# Nanobody substitutions against a DUF6984 family protein

The target was a DUF6984 family protein from Acinetobacter.

Target sequence: MRKLTEQEIYIINKLIGQSNLPVSLPEPLNDLYCEAVDDGGMGSIRVLYEDSNKDILLKAGDIQINYQDVDNTPVNITFLIDENFNFRELDVFKADFSPLCQPWDINNIISILPIKIILSL

Starting nanobody, numbered sequentially along the chain: EVQLVESGGGLVQAGGSLRLSCAASGFLFRRRVMYWYRQAPGKQRVVVASITRVGRTWYSNSVKGRFTISRDNAKNTVYLQMNSLKPEDTAVYYCARADTKYGPEPNHWGQGTQVTVSS

Co-folded model of the target and the binder:
């Protein structure tokens, strides 16, 4: 496990700040720990809570950051919440499912847009 | 122990459809990105479809528009709906899970399910 990076904190604040959902996350963000998600190396992270080892149902959030990896592949960054709106994960989706070539760089953010959440999981 | 059990394969005529299922156990299924791979005779396994934990998908160009991957997290099952099948889709189909954060090939495989498409 590790602490959130400055870039991850920035992205989390951007997502939550534009969200219309009542997202909850313990503050200060600098004190939170996280771990990588087994997603094939796309760069998703899980924020660690006391119950993070449990099988918790996750739902997608309502804001998407559009980003581009250095290989020019589109990347979408959003967040996942639990049923009580606790922020659980940064969800990083790279369009071809390939590993992220390098850590996020906030200077490569293209846009931040609302998304329609379709919960068919 | 991790288990992935593929089913639903068979012999089908070109233009037909099949639905594959993969029952997963021994790990937190809803936490994993899942894949369908296929291995044609004499070739390497290649990924044909991928699905994230929240249902985002990718397809190889050879199957895009014809195949649909889906998952049911309550049943620990991933599916592959294969429509408009072609003889070149003949292969053993495997489901797989993401095993690392930096993307080496999956390290656990089941027996697979044979799909044979005849003209």
């Amino acid at each position: 496990m590790r602490k959130l990076t400055e870039q991850e904190i920035y992205i989390i604040n951007k997502l939550i700040g534009q969200s219309n959902l009542p997202v909850s996350l313990p503050e200060p963000l600098n004190d939170l720990y996280c771990e990588a998600v087994d997603d094939g190396g796309m760069g998703s992270i899980r924020v660690l809570y006391e119950d993070s080892n449990k099988d918790i149902l996750l739902k997608a959030g309502d804001i998407q950051i559009n980003y581009q990896d250095v290989d020019n592949t589109p990347v979408n960054i959003t967040f996942l919440i639990d049923e009580n709106f606790n922020f659980r994960e940064l969800d990083v989706f790279k369009a071809d499912f390939s590993p992220l070539c390098q850590p996020w760089d906030i200077n490569n953010i293209i846009s931040i847009l609302p998304i329609k959440i379709i919960l068919s999981l | 122990e991790v288990q992935l059990v593929e089913s639903g394969g068979g012999l089908v005529q070109a233009g037909g459809s099949l639905r594959l299922s993969c029952a997963a156990s021994g790990f937190l299924f809803r936490r994993r990105v899942m894949y369908w791979y296929r291995q044609a005779p004499g070739k390497q396994r290649v990924v044909v479809a991928s699905i994230t934990r929240v249902g985002r998908t990718w397809y190889s160009n050879s199957v895009k528009g014809r195949f649909t991957i889906s998952r049911d997290n309550a049943k620990n099952t991933v599916y592959l709906q294969m429509n408009s099948l072609k003889p070149e889709d003949t292969a053993v189909y495997y489901c797989a899970r993401a095993d690392t954060k930096y993307g080496p090939e999956p390290n656990h495989w089941g027996q697979g399910t044979q799909v044979t498409v005849s003209s």

Every structure and binding outcome here was computed, with no affinity measurements behind it.

## Round 1: R to H at position 30

The predicted outcome for R to H at position 30, in the binder's CDR1, was a wash against the starting design. R30 had formed a salt bridge with target D55. Histidine still lay against D55 and hydrogen-bonded to both it and the backbone of target I56, perhaps a fair exchange. The parent sequence, meaning the best design so far, kept R30.

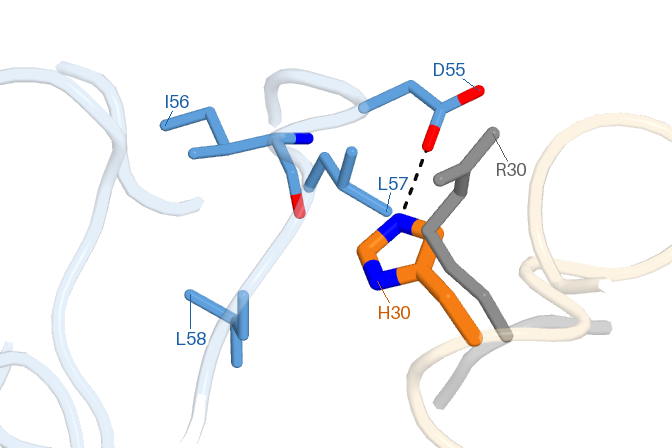
R to H at position 30, with the old side chain gray, the new one orange, and target D55, I56, L57 and L58 blue. Dashes in these pictures mark polar contacts in a single prediction; only those that persist from model to model count as bonds in the text.

## Round 2: R to L at position 53, R to N at 56, T to Y at 100

Against the parent sequence, these substitutions were predicted to leave a poorer binder. In CDR2, R53 had made salt bridges with target E89 and D91, while R56 hydrogen-bonded to target Q64 and leaned on F93. In CDR3, T100 had only grazed the target's D38–G41 loop. Leucine cannot pair with acids, which offered one explanation, but the variant could not be placed reliably.

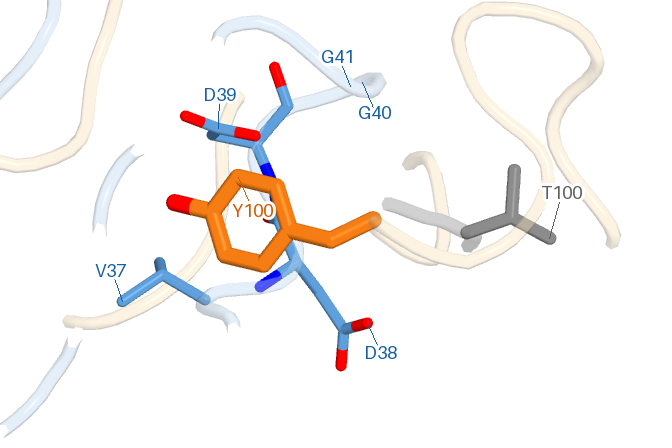
T to Y at position 100, overlaid on the parent's pose beside target V37 through G41.

## Round 3: R to S at position 30, W to Y at 58

What this pair produced was weaker predicted binding. Binder R30 had paired with target D55, and W58 in CDR2 had rested against target D96 and F97. Serine gave up the charge and tyrosine offered a smaller ring surface. Either could have mattered, and the new contacts remained uncertain.

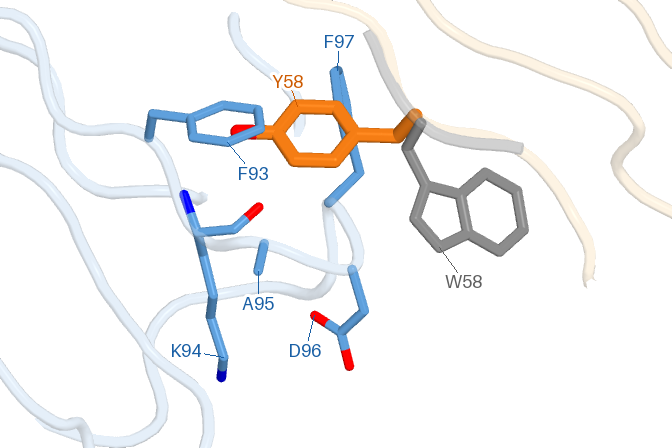
W to Y at position 58, overlaid on the parent's pose beside target F93 through F97.

## Round 4: K to Y at position 101

Predicted binding after K to Y at position 101 was reduced. This CDR3 lysine had hardly touched target D38, and the variant had no dependable pose, so contacts did not explain the result. Attraction to the acidic loop from a distance was one possibility.

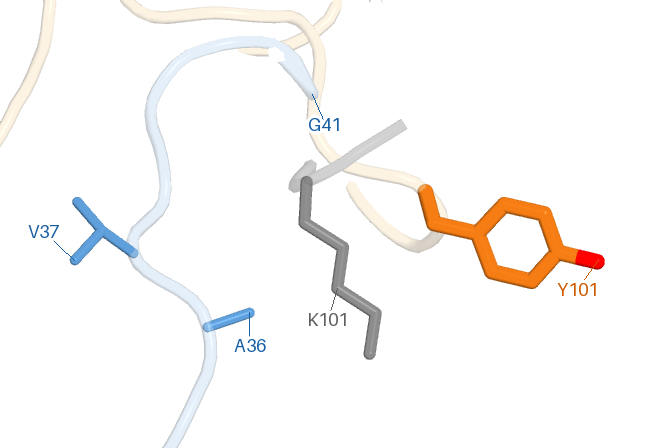
K to Y at position 101, overlaid on the parent's pose near target A36, V37 and G41.

## Round 5: R to N at position 31, Y to H at 35, I to A at 51

On this prediction, the three substitutions made binding weaker. In CDR1, R31 had hydrogen-bonded to the backbone of target S52 and K54, despite sitting against the target's positively charged R46. Binder Y35 and I51 had only skimmed the target. Asparagine may have lacked the reach, or the other changes may have disturbed the nanobody's own packing; no clear complex emerged to decide.

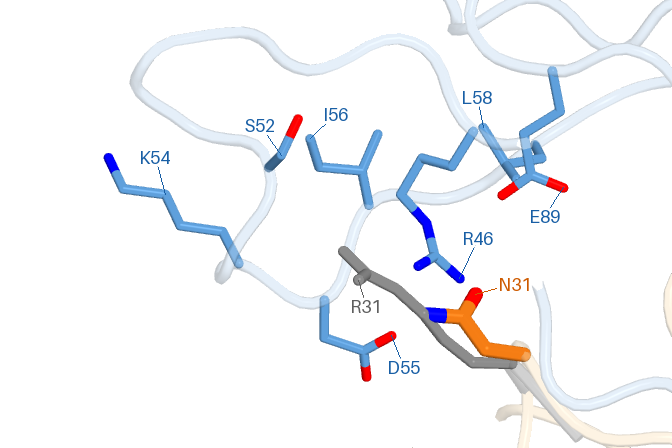
R to N at position 31, overlaid on the parent's pose near target R46, S52 and K54.

## Round 6: T to S at position 52

Engineered into the parent sequence, T to S at position 52 tightened predicted binding. This CDR2 residue sat against target F93 and F97 both before and after, so the contacts gave no clear reason. Serine keeps threonine's hydroxyl and drops its methyl group, which may have eased the fit beside those rings. The substitution was carried forward.

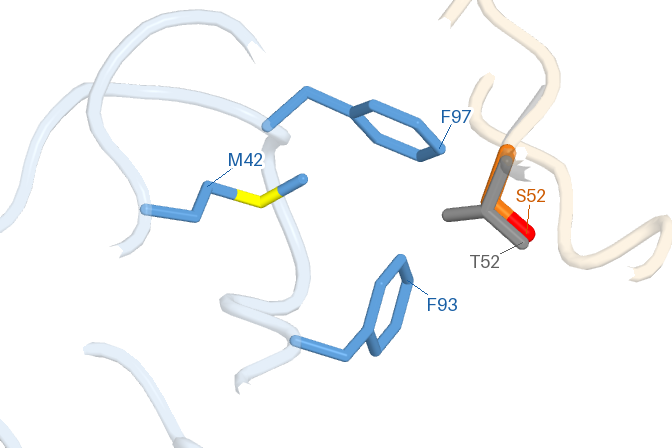
T to S at position 52, with target M42, F93 and F97.

## Round 7: T to F at position 100

The computed outcome for T to F at position 100, compared with the new parent sequence, was a large loss. Threonine had just brushed the target's D38–G41 loop, and phenylalanine left no trustworthy pose. A bulky ring may have had little room along that backbone, a reading that also fitted the tyrosine in round 2.

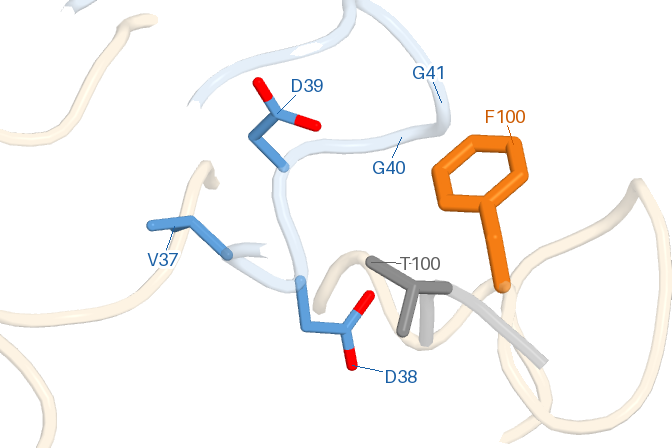
T to F at position 100, with target V37 through G41.

## Round 8: R to E at position 30, Y to K at 35, R to K at 53

Against the parent sequence, this trio was predicted to leave a far poorer binder. Consider the charges. Glutamate put an acid where R30 had paired with target D55. Lysine at 53 stayed positive but lacked the broad guanidinium group that had bridged target E89 and D91. Binder Y35 had lightly touched target D39 and G40. Repulsion and lost bridging were both plausible, though the new arrangement was unresolved.

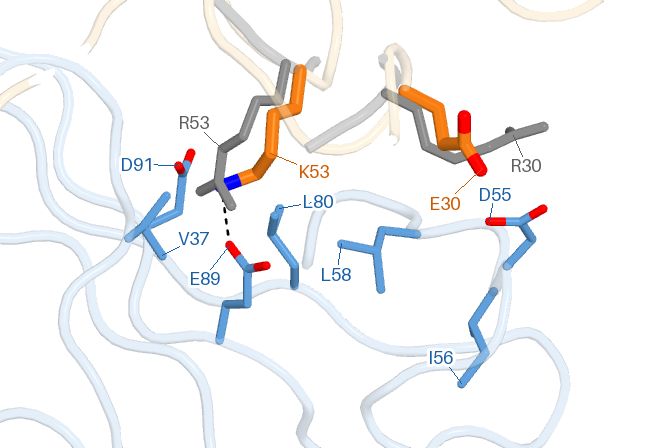
R to K at position 53 and R to E at 30, with target residues including D55, E89 and D91.

## Round 9: V to F at position 54, Y to G at 102

What these substitutions produced was tighter predicted binding. In CDR2, F54 rested on target L80, as valine had. In CDR3, Y102 had made no consistent contact, whereas glycine just reached target G40, G41 and P99.

Now look at the neighbours. Binder D99 gained a backbone-to-backbone hydrogen bond with target G40, and binder T100 settled against target A36. Meanwhile, binder R31 and R53 lost their packing against target R46 and V37, respectively. Glycine may have let CDR3 move closer, but neither substitution was tested alone. Both entered the parent sequence.

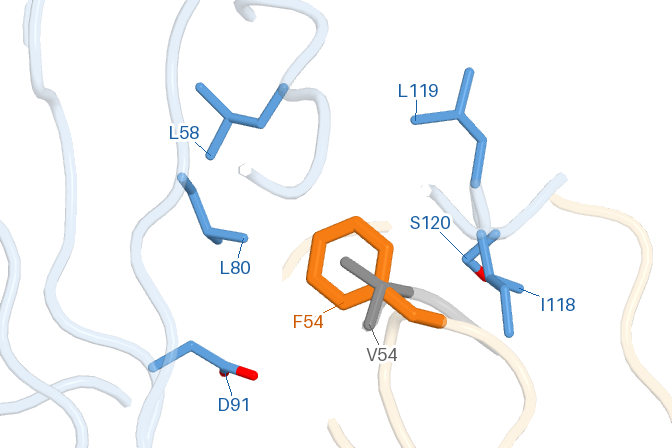
V to F at position 54, with target residues including L58, L80 and D91.

## Round 10: V to I at position 33

Predicted binding after V to I at position 33 was sharply reduced. Both side chains, in CDR1, lay against target D39 and F97, and the differences appeared in CDR3. Binder T100 stopped packing against target A36 and D38, although it gained a hydrogen bond to D38 and binder G102 gained a backbone one to target G40. One extra carbon may have shifted a snug interface in a way those bonds could not repay.

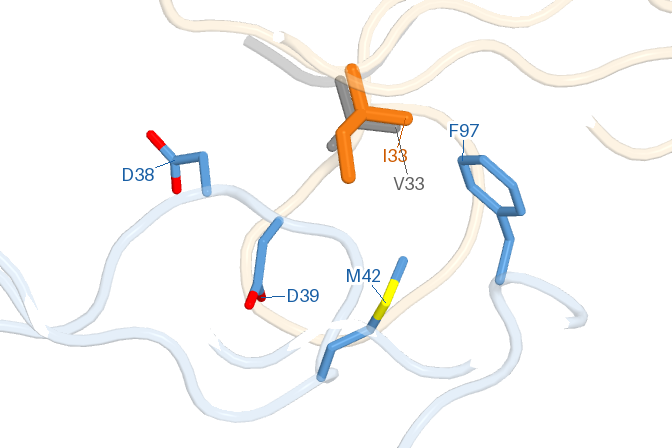
V to I at position 33, with target D38, D39, M42 and F97.

## Round 11: R to Y at position 30, S to V at 50, W to K at 58

On this prediction, the combination made binding much weaker. In the parent sequence, R30 had paired with target D55 and touched L57, while binder S50 and W58 both met target F97. The variant's position was uncertain, but losing a salt bridge while reshaping the surface around F97 was a plausible cause.

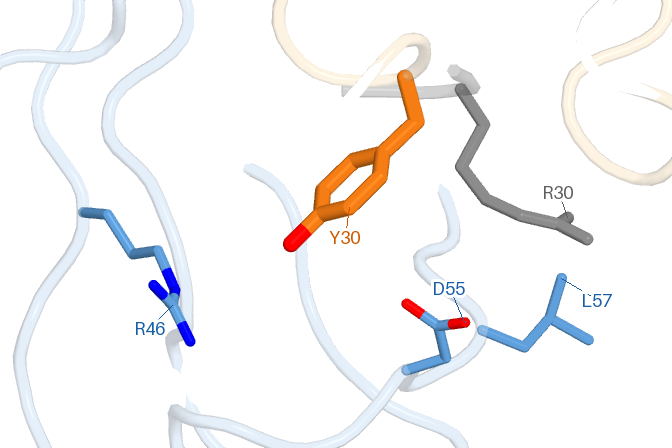
R to Y at position 30, with target R46, D55 and L57.

## Round 12: L to A at position 28, I to T at 51, F to Y at 54

Built into the parent sequence, these substitutions greatly loosened modelled binding. Binder L28 had leaned on target D55, F54 had met target L80, and I51 had scarcely reached target F97. Each change shrank a hydrophobic side chain or made it more polar. That may have weakened packing, though there was no reliable complex to inspect.

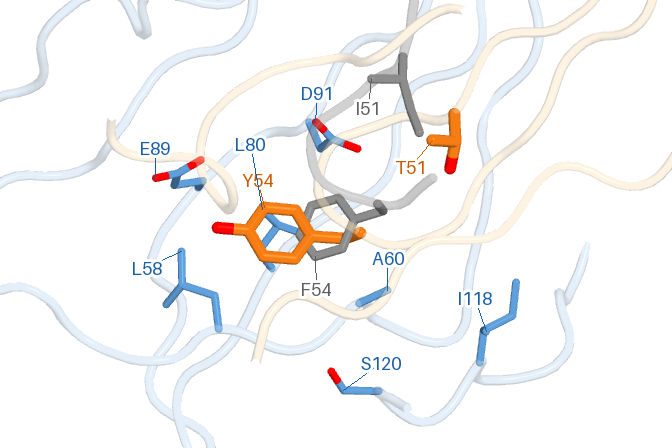
F to Y at position 54 and I to T at 51, with target residues including L58, A60 and L80.

## Round 13: R to S at position 31, S to L at 50, F to L at 54

The predicted outcome for this set, relative to the parent sequence, was a heavy loss. Serine probably could not reach the backbone of target S52 and K54 as R31 had, and leucine at 50 may have crowded target F97. The ring at 54 that had met target L80 was also gone. Without a credible pose, these effects could not be separated.

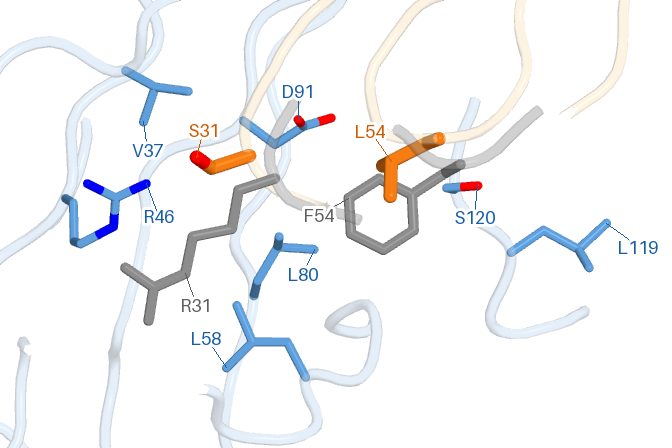
R to S at position 31 and F to L at 54, with target residues including R46, L58 and L80.

## Round 14: F to L at position 54, T to V at 57, G to A at 103

Against the parent sequence, these substitutions were predicted to leave a better binder. Their own contacts explained little. Where F54 had pressed on target L80, leucine only brushed target L58, A60 and L80. Binder position 57 stayed at the fringe of target F97, and position 103 lost a faint contact with target G40.

However, binder R31 and R53 regained their packing against target R46 and V37, suggesting that the loops had reseated. All three substitutions were carried forward. Since L54 appeared here too, suspicion for round 13 shifted toward positions 31 and 50.

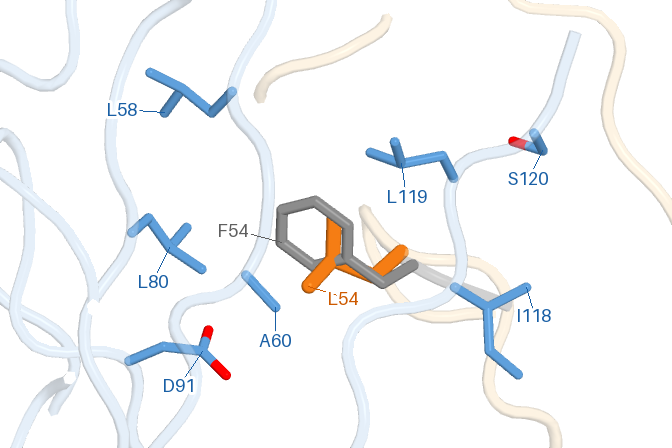
F to L at position 54, with target residues including L58, A60 and L80.

## Round 15: R to N at position 31, R to Y at 32, T to F at 100

What this group produced was far weaker predicted binding. Target D38 had been held by a salt bridge from binder R32 and a backbone hydrogen bond from binder T100, while R31 had bonded to the target's backbone. The variant could not be positioned with confidence. F100 had already fared badly alone, so the cost of losing the arginines remained unknown.

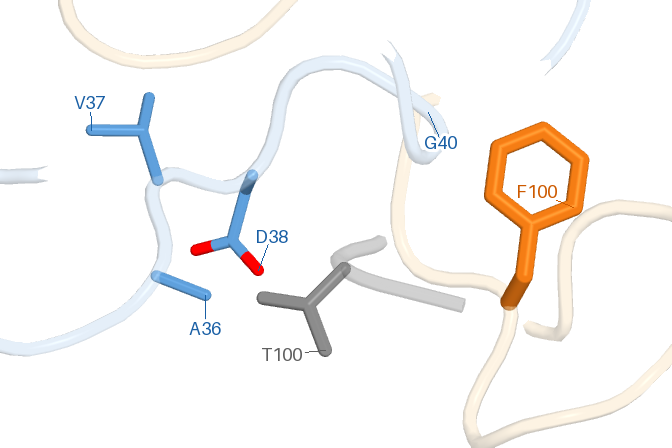
T to F at position 100, overlaid on the parent's pose beside target A36, V37, D38 and G40.

## Round 16: R to N at position 31, A to Y at 98, T to F at 100

Computed binding after these substitutions was greatly reduced. In CDR3, A98 had sat against target D39, and T100 against target A36 and D38. Two large rings may have overfilled that space, while shortening R31 put its hydrogen bonds at risk. No dependable structure was available to check either idea.

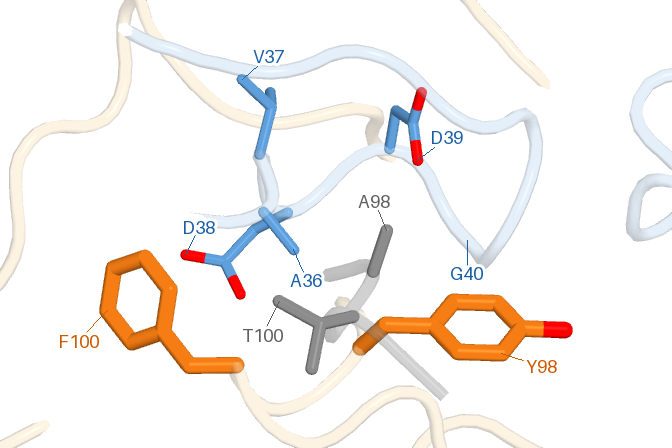
T to F at position 100 and A to Y at 98, overlaid on the parent's pose beside target A36 through G40.

## The final design and what the predictions favored

The best-ranked variant came from round 14: EVQLVESGGGLVQAGGSLRLSCAASGFLFRRRVMYWYRQAPGKQRVVVASISRLGRVWYSNSVKGRFTISRDNAKNTVYLQMNSLKPEDTAVYYCARADTKGAPEPNHWGQGTQVTVSS

It carried T to S at position 52, V to L at 54, T to V at 57, Y to G at 102 and G to A at 103. Its predicted binding was far better than the starting design's, and its interface was modelled with moderate confidence.

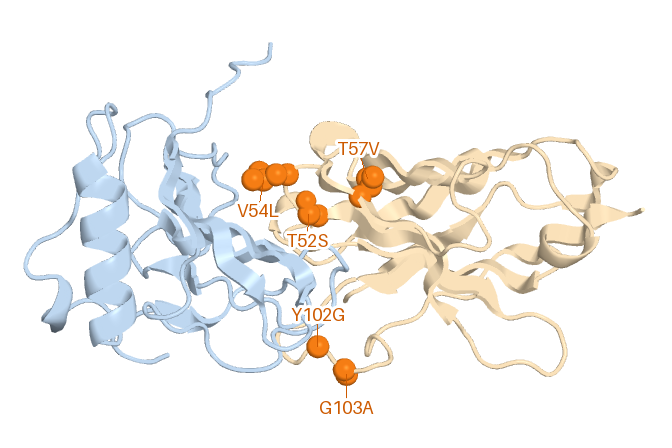
The final complex, with the target pale blue, the binder pale orange and the side chains that differ from the start as orange spheres.

So what did this target want? First, the predictions favored arginines facing its acids: binder R32 at target D38, R53 at target E89 and D91, and R30 at target D55, where histidine served about as well. Binder R31 and R56 added hydrogen bonds, the latter to target N76 in the final design. Apart from position 30, these arginines were only replaced in combinations, so their individual worth was inferred.

Second, the predictions favored a close fit around target F97, with compact V33, S50 and S52 and the broad ring of W58 on the binder. Position 54 accommodated valine, phenylalanine or leucine near target L80. Along the target's A36–G41 stretch, the favored CDR3 had small residues at 98, 100 and 102, a backbone hydrogen bond from D99, and lysine at 101.

The clearest things to avoid, each predicted to hurt on its own, were isoleucine at binder position 33, phenylalanine at 100 and tyrosine at 101. More tentatively, the predictions argued against an acid facing target D55, extra bulk at binder positions 50 and 98, and replacing W58.